Biochemist: The target is an RNA-binding S4 domain-containing protein from Actinomycetes: MSEIQDVPVRLPVKLGQFLKLSGLVDSGSEASDLIASGDVDVDGELETRRGRQLHGGEIVTVTTDAWEARGRVVDASA

The starting nanobody, numbered sequentially along its chain, is: EVQLVESGGGLVQPGGSLTLSCAASGFTSSKDFMAWYRQAPGKKRELVAGILKDGSIYYDDSVKGRFTISRDNAKNSVYLQMNSLRAEDTAVYYCARYIPTYDDDYEPVWGQGTLVTVSS

The predicted pose of the binder on its target:
């Protein structure tokens, strides 16, 4: 069961930075590993580039063998 | 090296109040993004409140009107005032501070967490 958490960020934000700000990972290393391993999608679309830019409204989903979590990209400066 | 130490957690009855504190040591900036997260049993860690780089403040909808985040730059500390506590606020609360890296990115530093239990 996963709830979508609103994550306020300055836009645009890179996918790797978004994962760190979401609280789902403890470090940039962990974020990069998840993205490179194919465990992350953006609006249902697999994304393996940590530099993918996000512009607001996207839902980022992390799915590993052990857990699943989702965050919504929300404009913090609004 | 930046280190964060949370304090102020404990057992409280519904409707009660607690103040969480997060003291930072090491080189920090008043422009760092600072935040409180919580992790309830069986759930992933979620953002509760934050002070953004420009000083603006964010609250998750579930805590608006009940929680207040604040900072004291002279003491290098961040606080979370929690009022009108409910059972669903029970969680380990973590503070985090985002430190700039050389590649225009940010890296989180986490405290060890402080347990808040709201129970009658």
């Amino acid at each position: 069961m996963s709830e979508i958490q609103d994550v306020p960020v300055r836009l645009p934000v890179k996918l790797g930075q978004f994962l760190k700000l979401s609280g789902l990972v403890d470090s940039g290393s962990e974020a990069s590993d998840l993205i490179a391993s194919g465990d992350v999608d953006v609006d249902g679309e697999l994304e393996t580039r940590r530099g993918r830019q996000l512009h607001g409204g996207e839902i980022v989903t992390v799915t590993t063998d052990a857990w699943e979590a989702r965050g919504r990209v929300v404009d913090a400066s609004a | 090296e930046v280190q964060l130490v949370e304090s102020g957690g404990g057992l409280v009855q519904p409707g009660g109040s607690l103040t969480l504190s997060c003291a930072a040591s090491g080189f920090t900036s008043s422009k760092d993004f600072m935040a409180w997260y919580r992790q309830a049993p069986g759930k992933k860690r979620e953002l509760v409140a934050g002070i953004l780089k420009d000083g603006s403040i964010y609250y998750d909808d579930s805590v608006k009107g009940r929680f207040t985040i604040s900072r004291d730059n002279a003491k290098n500390s961040v606080y979370l005032q929690m009022n009108s506590l409910r059972a669903e606020d029970t969680a380990v609360y973590y503070c985090a501070r985002y430190i700039p890296t050389y590649d225009d990115d940010y890296e989180p530093v986490w405290g060890q967490g402080t347990l808040v239990t709201v129970s009658s």

Structural biologist: Every structure and outcome here is a model's prediction, untested by experiment.

Biochemist: What does the first step, P108E in the binder's CDR3, do?

Structural biologist: Computed binding falls sharply. The proline rests against target K20, and with glutamate no reliable complex is predicted. An acid near a lysine sounds attractive, but the ring's packing and rigidity probably matter more.

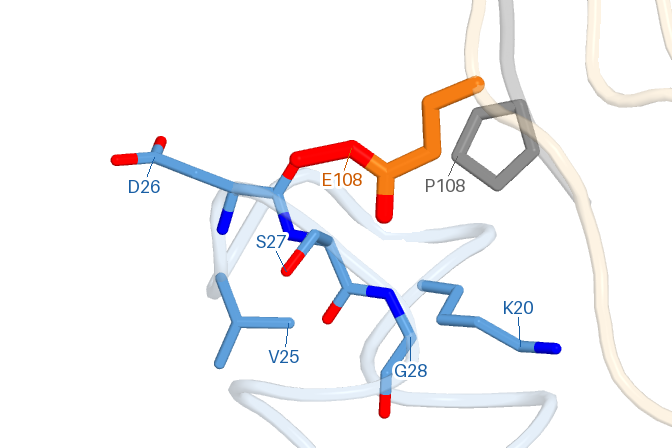
P108E near target K20, D26 and S27, with the old side chain gray, the new one orange and target residues blue. Here and below, any dashes link polar atoms that lie close in one sampled model; the description keeps to bonds found in a majority of the models.

Biochemist: And Y106T, in the same loop?

Structural biologist: Computed binding goes down. The tyrosine lies against target Q17 while its backbone hydrogen-bonds to Q17 and K20. Threonine leaves the binder's placement uncertain, perhaps because it cannot cover the same surface.

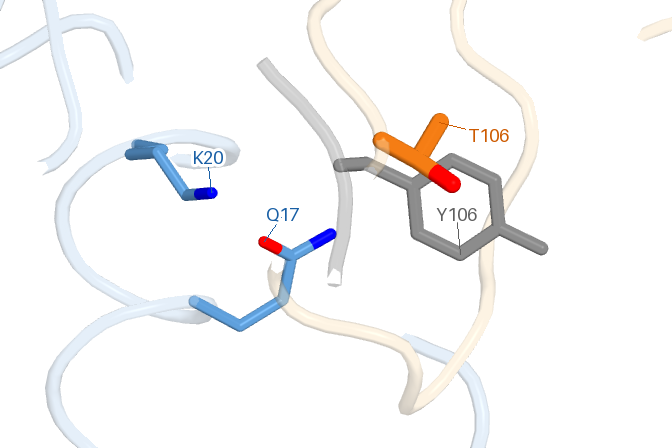
Y106T beside target Q17 and K20.

Biochemist: What about a positive charge, P108K?

Structural biologist: That brings a large drop in computed binding. Lysine replaces the ring touching target K20, and no dependable pose emerges. Since both charges do badly, losing proline is a likelier cause than repulsion alone.

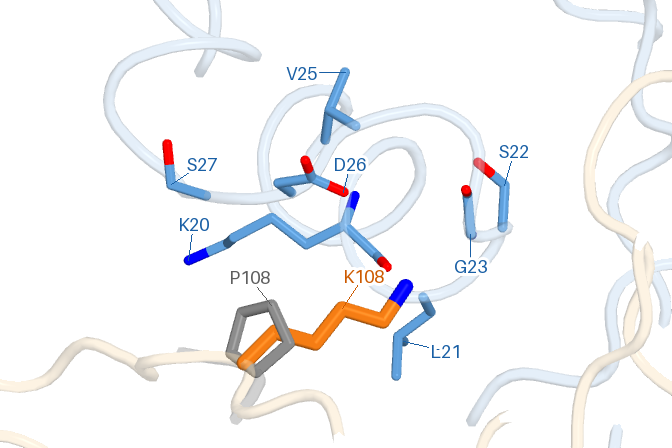
P108K laid onto the earlier design's pose, near target K20, G23 and D26.

Biochemist: How does F33I in CDR1 fare together with Y106L?

Structural biologist: Computed binding goes far down. The original rings touch target L21 and Q17, respectively, and the variant has no clear placement. Hydrophobicity alone may not replace a flat ring, though I cannot separate the two edits.

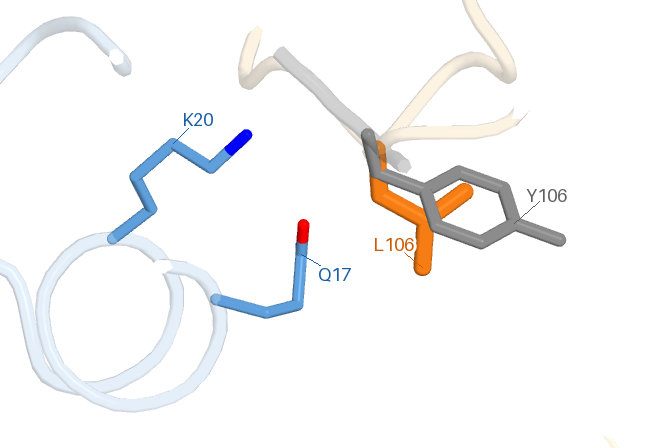
Y106L with target Q17 and K20.

Biochemist: What happens with D105T in CDR3?

Structural biologist: It lowers computed binding. The aspartate forms salt bridges with both target K20 and R50. Neutral threonine cannot, which may be why the pose becomes uncertain.

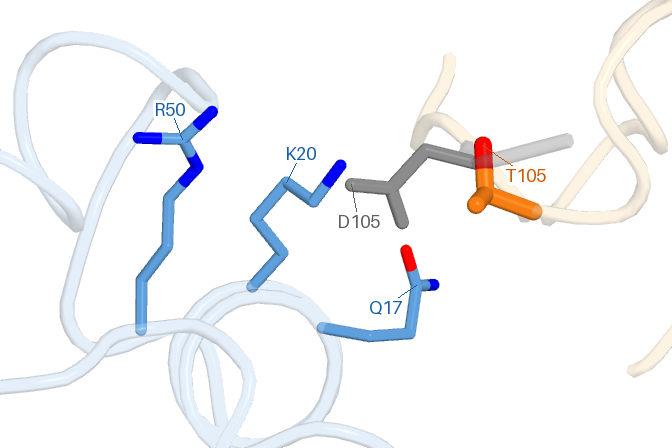
D105T near target Q17, K20 and R50.

Biochemist: And E107S, two residues along?

Structural biologist: Computed binding drops steeply. The glutamate pairs with target K20, leans on S27 and hydrogen-bonds to the G28 backbone. Serine, presumably lacking the charge and reach for this, yields no trustworthy complex.

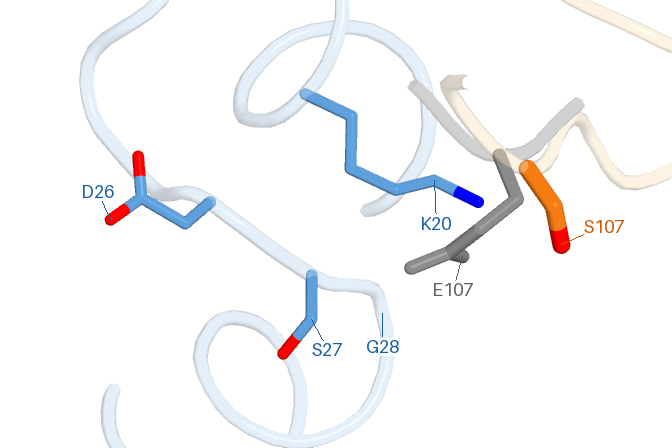
E107S beside target K20, S27 and G28.

Biochemist: Suppose D105Y and Y106T come together?

Structural biologist: The loss in computed binding is large. The pair removes the charge facing target K20 and R50 and the ring against Q17, leaving no settled pose. It does worse than Y106T alone, suggesting that a neighbouring tyrosine is no compensation.

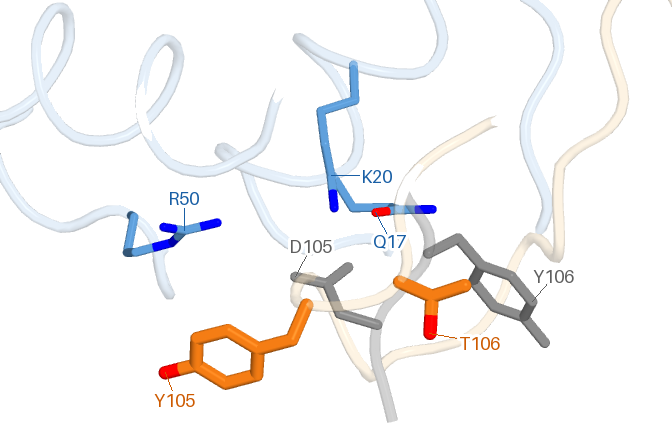
D105Y and Y106T with target Q17, K20 and R50.

Biochemist: What does a bigger side chain, E107W, give?

Structural biologist: Much lower computed binding. Tryptophan cannot reproduce glutamate's salt bridge to target K20, and may fit poorly beside S27 and G28. Its own contacts cannot be assigned reliably.

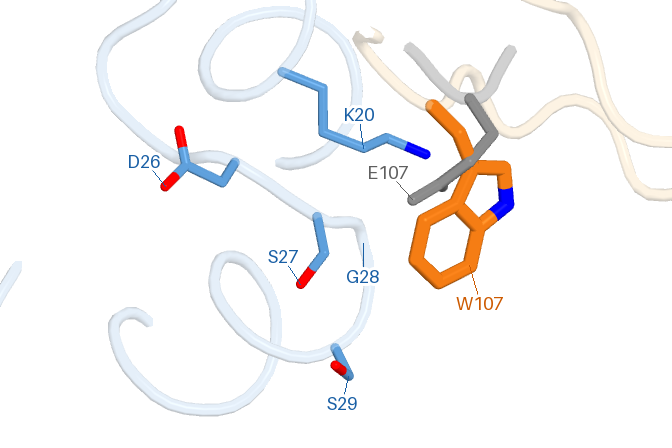
E107W near target K20, S27, G28 and S29.

Biochemist: How about Y98L with P108N, both in CDR3?

Structural biologist: Computed binding plunges, and the placement is unresolved. Binder Y98 contacts target K20 and L21 and hydrogen-bonds to the K20 backbone, which leucine's side chain cannot do. But replacing the proline is already costly, so leucine's share is unknown.

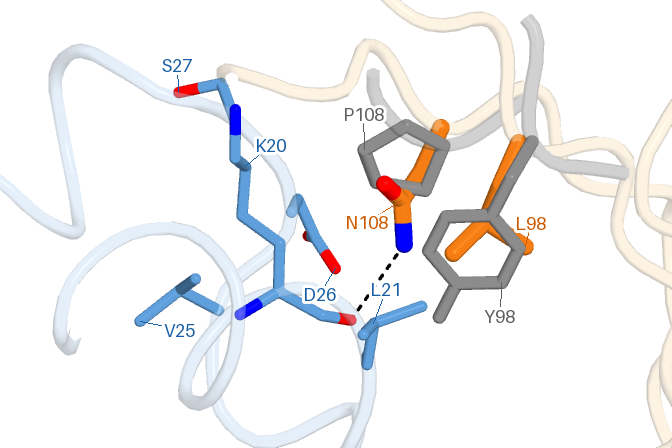
Y98L and P108N around target K20, L21 and S27.

Biochemist: And D105N?

Structural biologist: Down goes computed binding, with no convincing pose. Asparagine keeps roughly aspartate's shape but cannot form salt bridges to target K20 and R50. Together with the threonine result, that points to charge.

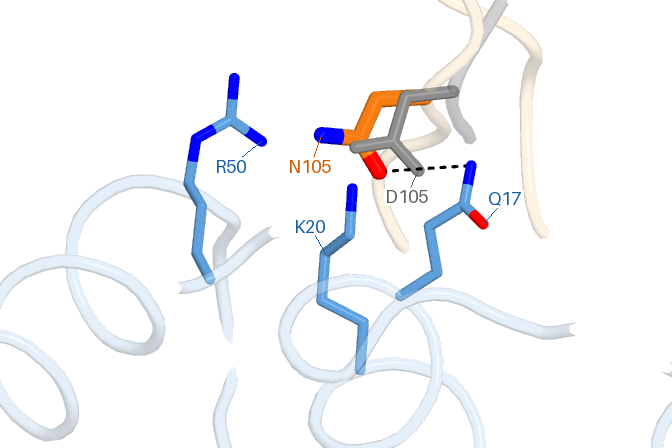
D105N beside target Q17, K20 and R50.

Biochemist: What if Y58V in CDR2 accompanies E107W?

Structural biologist: Computed binding falls a long way. The ring on target P8 and the acid by target K20 are gone, and the complex is uncertain. E107W alone also causes a large drop, so this says little about valine. The parent sequence is still the starting one.

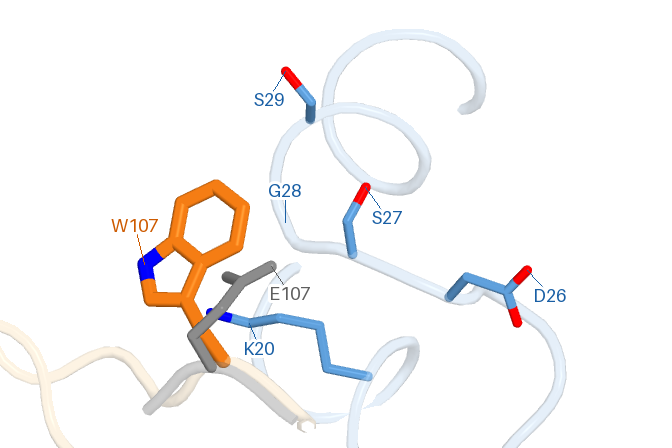
E107W laid onto the earlier design's pose, near target K20, S27 and G28.

Biochemist: What does Y58W do?

Structural biologist: Computed binding goes up, and the edit enters the parent sequence. Like tyrosine, tryptophan lies against target P8, and its broader aromatic face may suit the proline ring better. Binder D54 also gains a salt bridge with target R10, which could contribute.

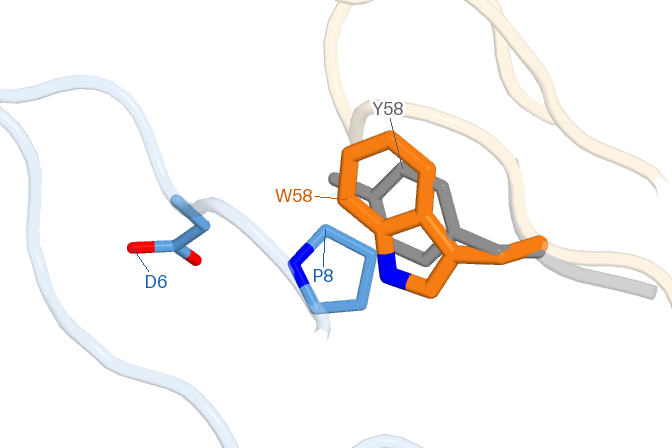
Y58W with target D6 and P8.

Biochemist: And E107S on this background?

Structural biologist: Again computed binding drops heavily, without a reliable pose. Binder W58 apparently cannot make up for glutamate's contacts with target K20, S27 and G28.

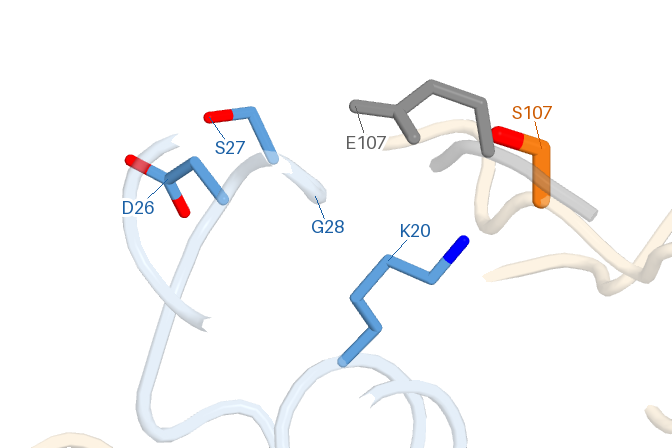
E107S near target K20, S27 and G28.

Biochemist: How does S56V in CDR2 fare?

Structural biologist: It raises computed binding greatly and joins the parent sequence. Serine has no consistent target contact, and valine only grazes target A76. Elsewhere, binder L52 gains contact with target P8, binder P108 meets target S27, and the backbone of binder D104 hydrogen-bonds to target Q17, while binder E107 loses its salt bridge to target K20. Valine's own contact hardly explains the gain; its branched side chain might steady CDR2.

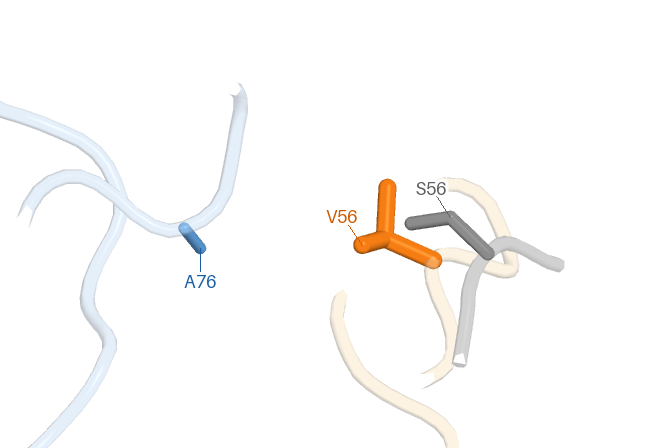
S56V beside target A76.

Biochemist: What about L52F, also in CDR2?

Structural biologist: Computed binding is essentially unchanged, so the parent sequence keeps leucine. Leucine touches target P8, whereas phenylalanine also reaches R10 and A76. Binder E46 loses its contact with target Q5, possibly offsetting the extra coverage.

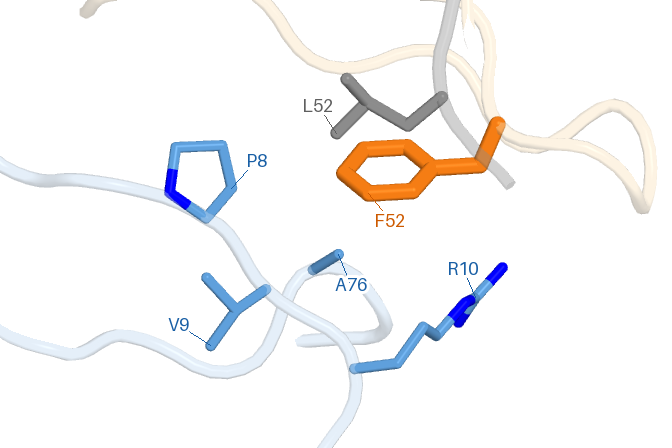
L52F with target P8, R10 and A76.

Biochemist: And E107Y, back in CDR3?

Structural biologist: There is a steep fall in computed binding, and no clear pose. In this parent sequence the glutamate contacts target S27 and the G28 backbone without the salt bridge. With serine, tryptophan and tyrosine all doing badly, its fit against that loop seems important in itself.

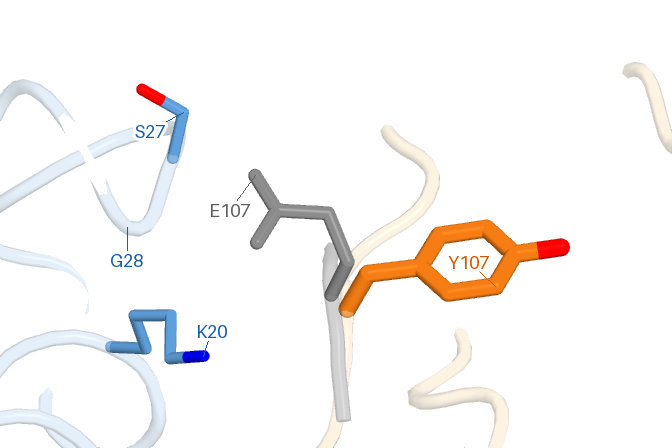
E107Y beside target K20, S27 and G28.

Biochemist: What happens when L52F is paired with K53G?

Structural biologist: Computed binding rises, and both edits pass into the parent sequence. Phenylalanine again extends from target P8 to R10 and A76, while glycine gives up lysine's contact with R10. Binder D104 and P108 lose their respective contacts with target Q17 and S27. Since L52F alone changes little, K53G appears to make the difference, at least beside phenylalanine. It may remove repulsion from the arginine or let the loop turn more easily.

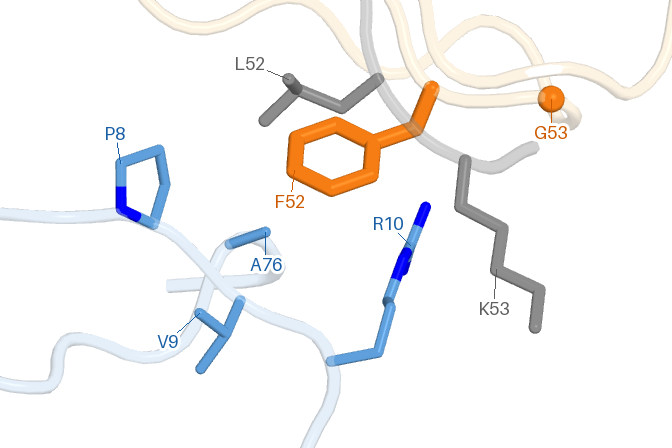
L52F and K53G near target P8, R10 and A76.

Biochemist: How does Y106T fare now?

Structural biologist: Computed binding declines, so tyrosine stays. Threonine keeps the backbone hydrogen bond to target K20 but loses the packing against Q17, and binder Y98 loses its hydrogen bond to target K20. New contacts form, from binder T101 to target Q17 and from binder Y102 to target P12 and K14, but apparently do not compensate.

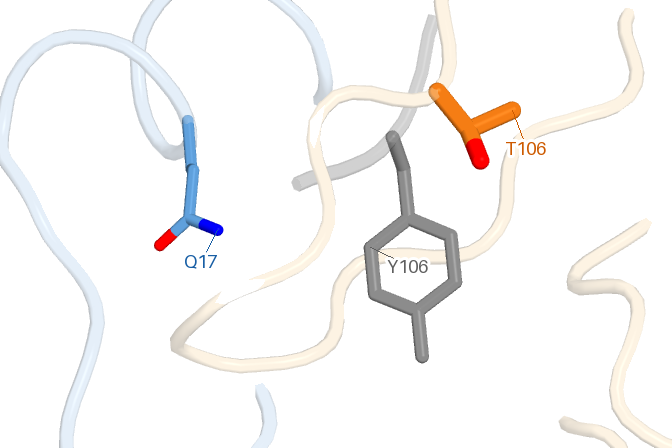
Y106T beside target Q17.

Biochemist: And D54E with V56Q, in CDR2?

Structural biologist: That step takes computed binding down, and neither edit is kept. Glutamate preserves the salt bridge to target R10, but glutamine loses valine's light touch on R10 and A76. Binder F52 also loses contact with target R10. An unfavourable approach between binder D61 and target D6 disappears, yet looser packing may outweigh that relief. Either edit could be responsible.

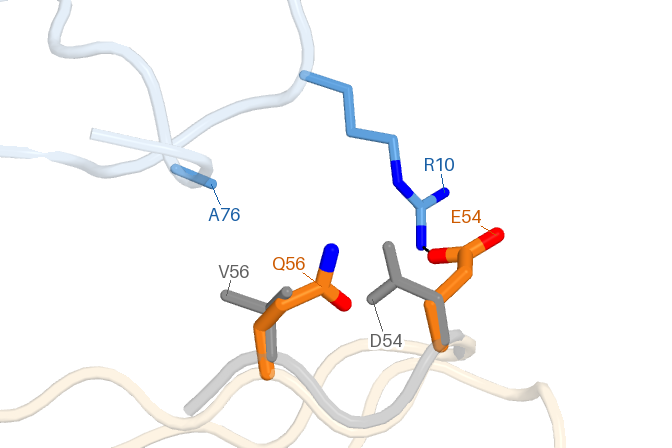
D54E and V56Q with target R10 and A76.

Biochemist: Which design comes out best overall?

Structural biologist: The one carrying L52F, K53G, S56V and Y58W, whose computed binding is far above the start: EVQLVESGGGLVQPGGSLTLSCAASGFTSSKDFMAWYRQAPGKKRELVAGIFGDGVIWYDDSVKGRFTISRDNAKNSVYLQMNSLRAEDTAVYYCARYIPTYDDDYEPVWGQGTLVTVSS

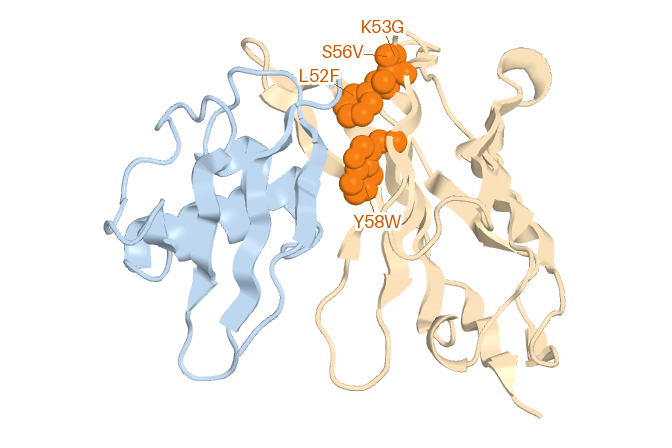
The whole final complex, with the target pale blue, the binder pale orange and side chains that differ from the start as orange spheres.

Biochemist: So what does this target want from a binder?

Structural biologist: The predictions favor a CDR3 built around target K20: an acid at binder 105 for target K20 and R50, tyrosine at 106 against target Q17, glutamate at 107 reaching target S27 and G28, and proline at 108. Binder F33, Y37 and Y98 cover target L21, while framework R45 and W110 engage target G23 and D26, though no step isolates their contributions.

In CDR2, they favor tryptophan at 58 on target P8, valine at 56, and glycine at 53 alongside phenylalanine at 52, with binder D54 pairing with target R10. They disfavor neutralizing the acids at 105 and 107, shrinking the ring at 106, or trading the proline at 108 for a charged side chain.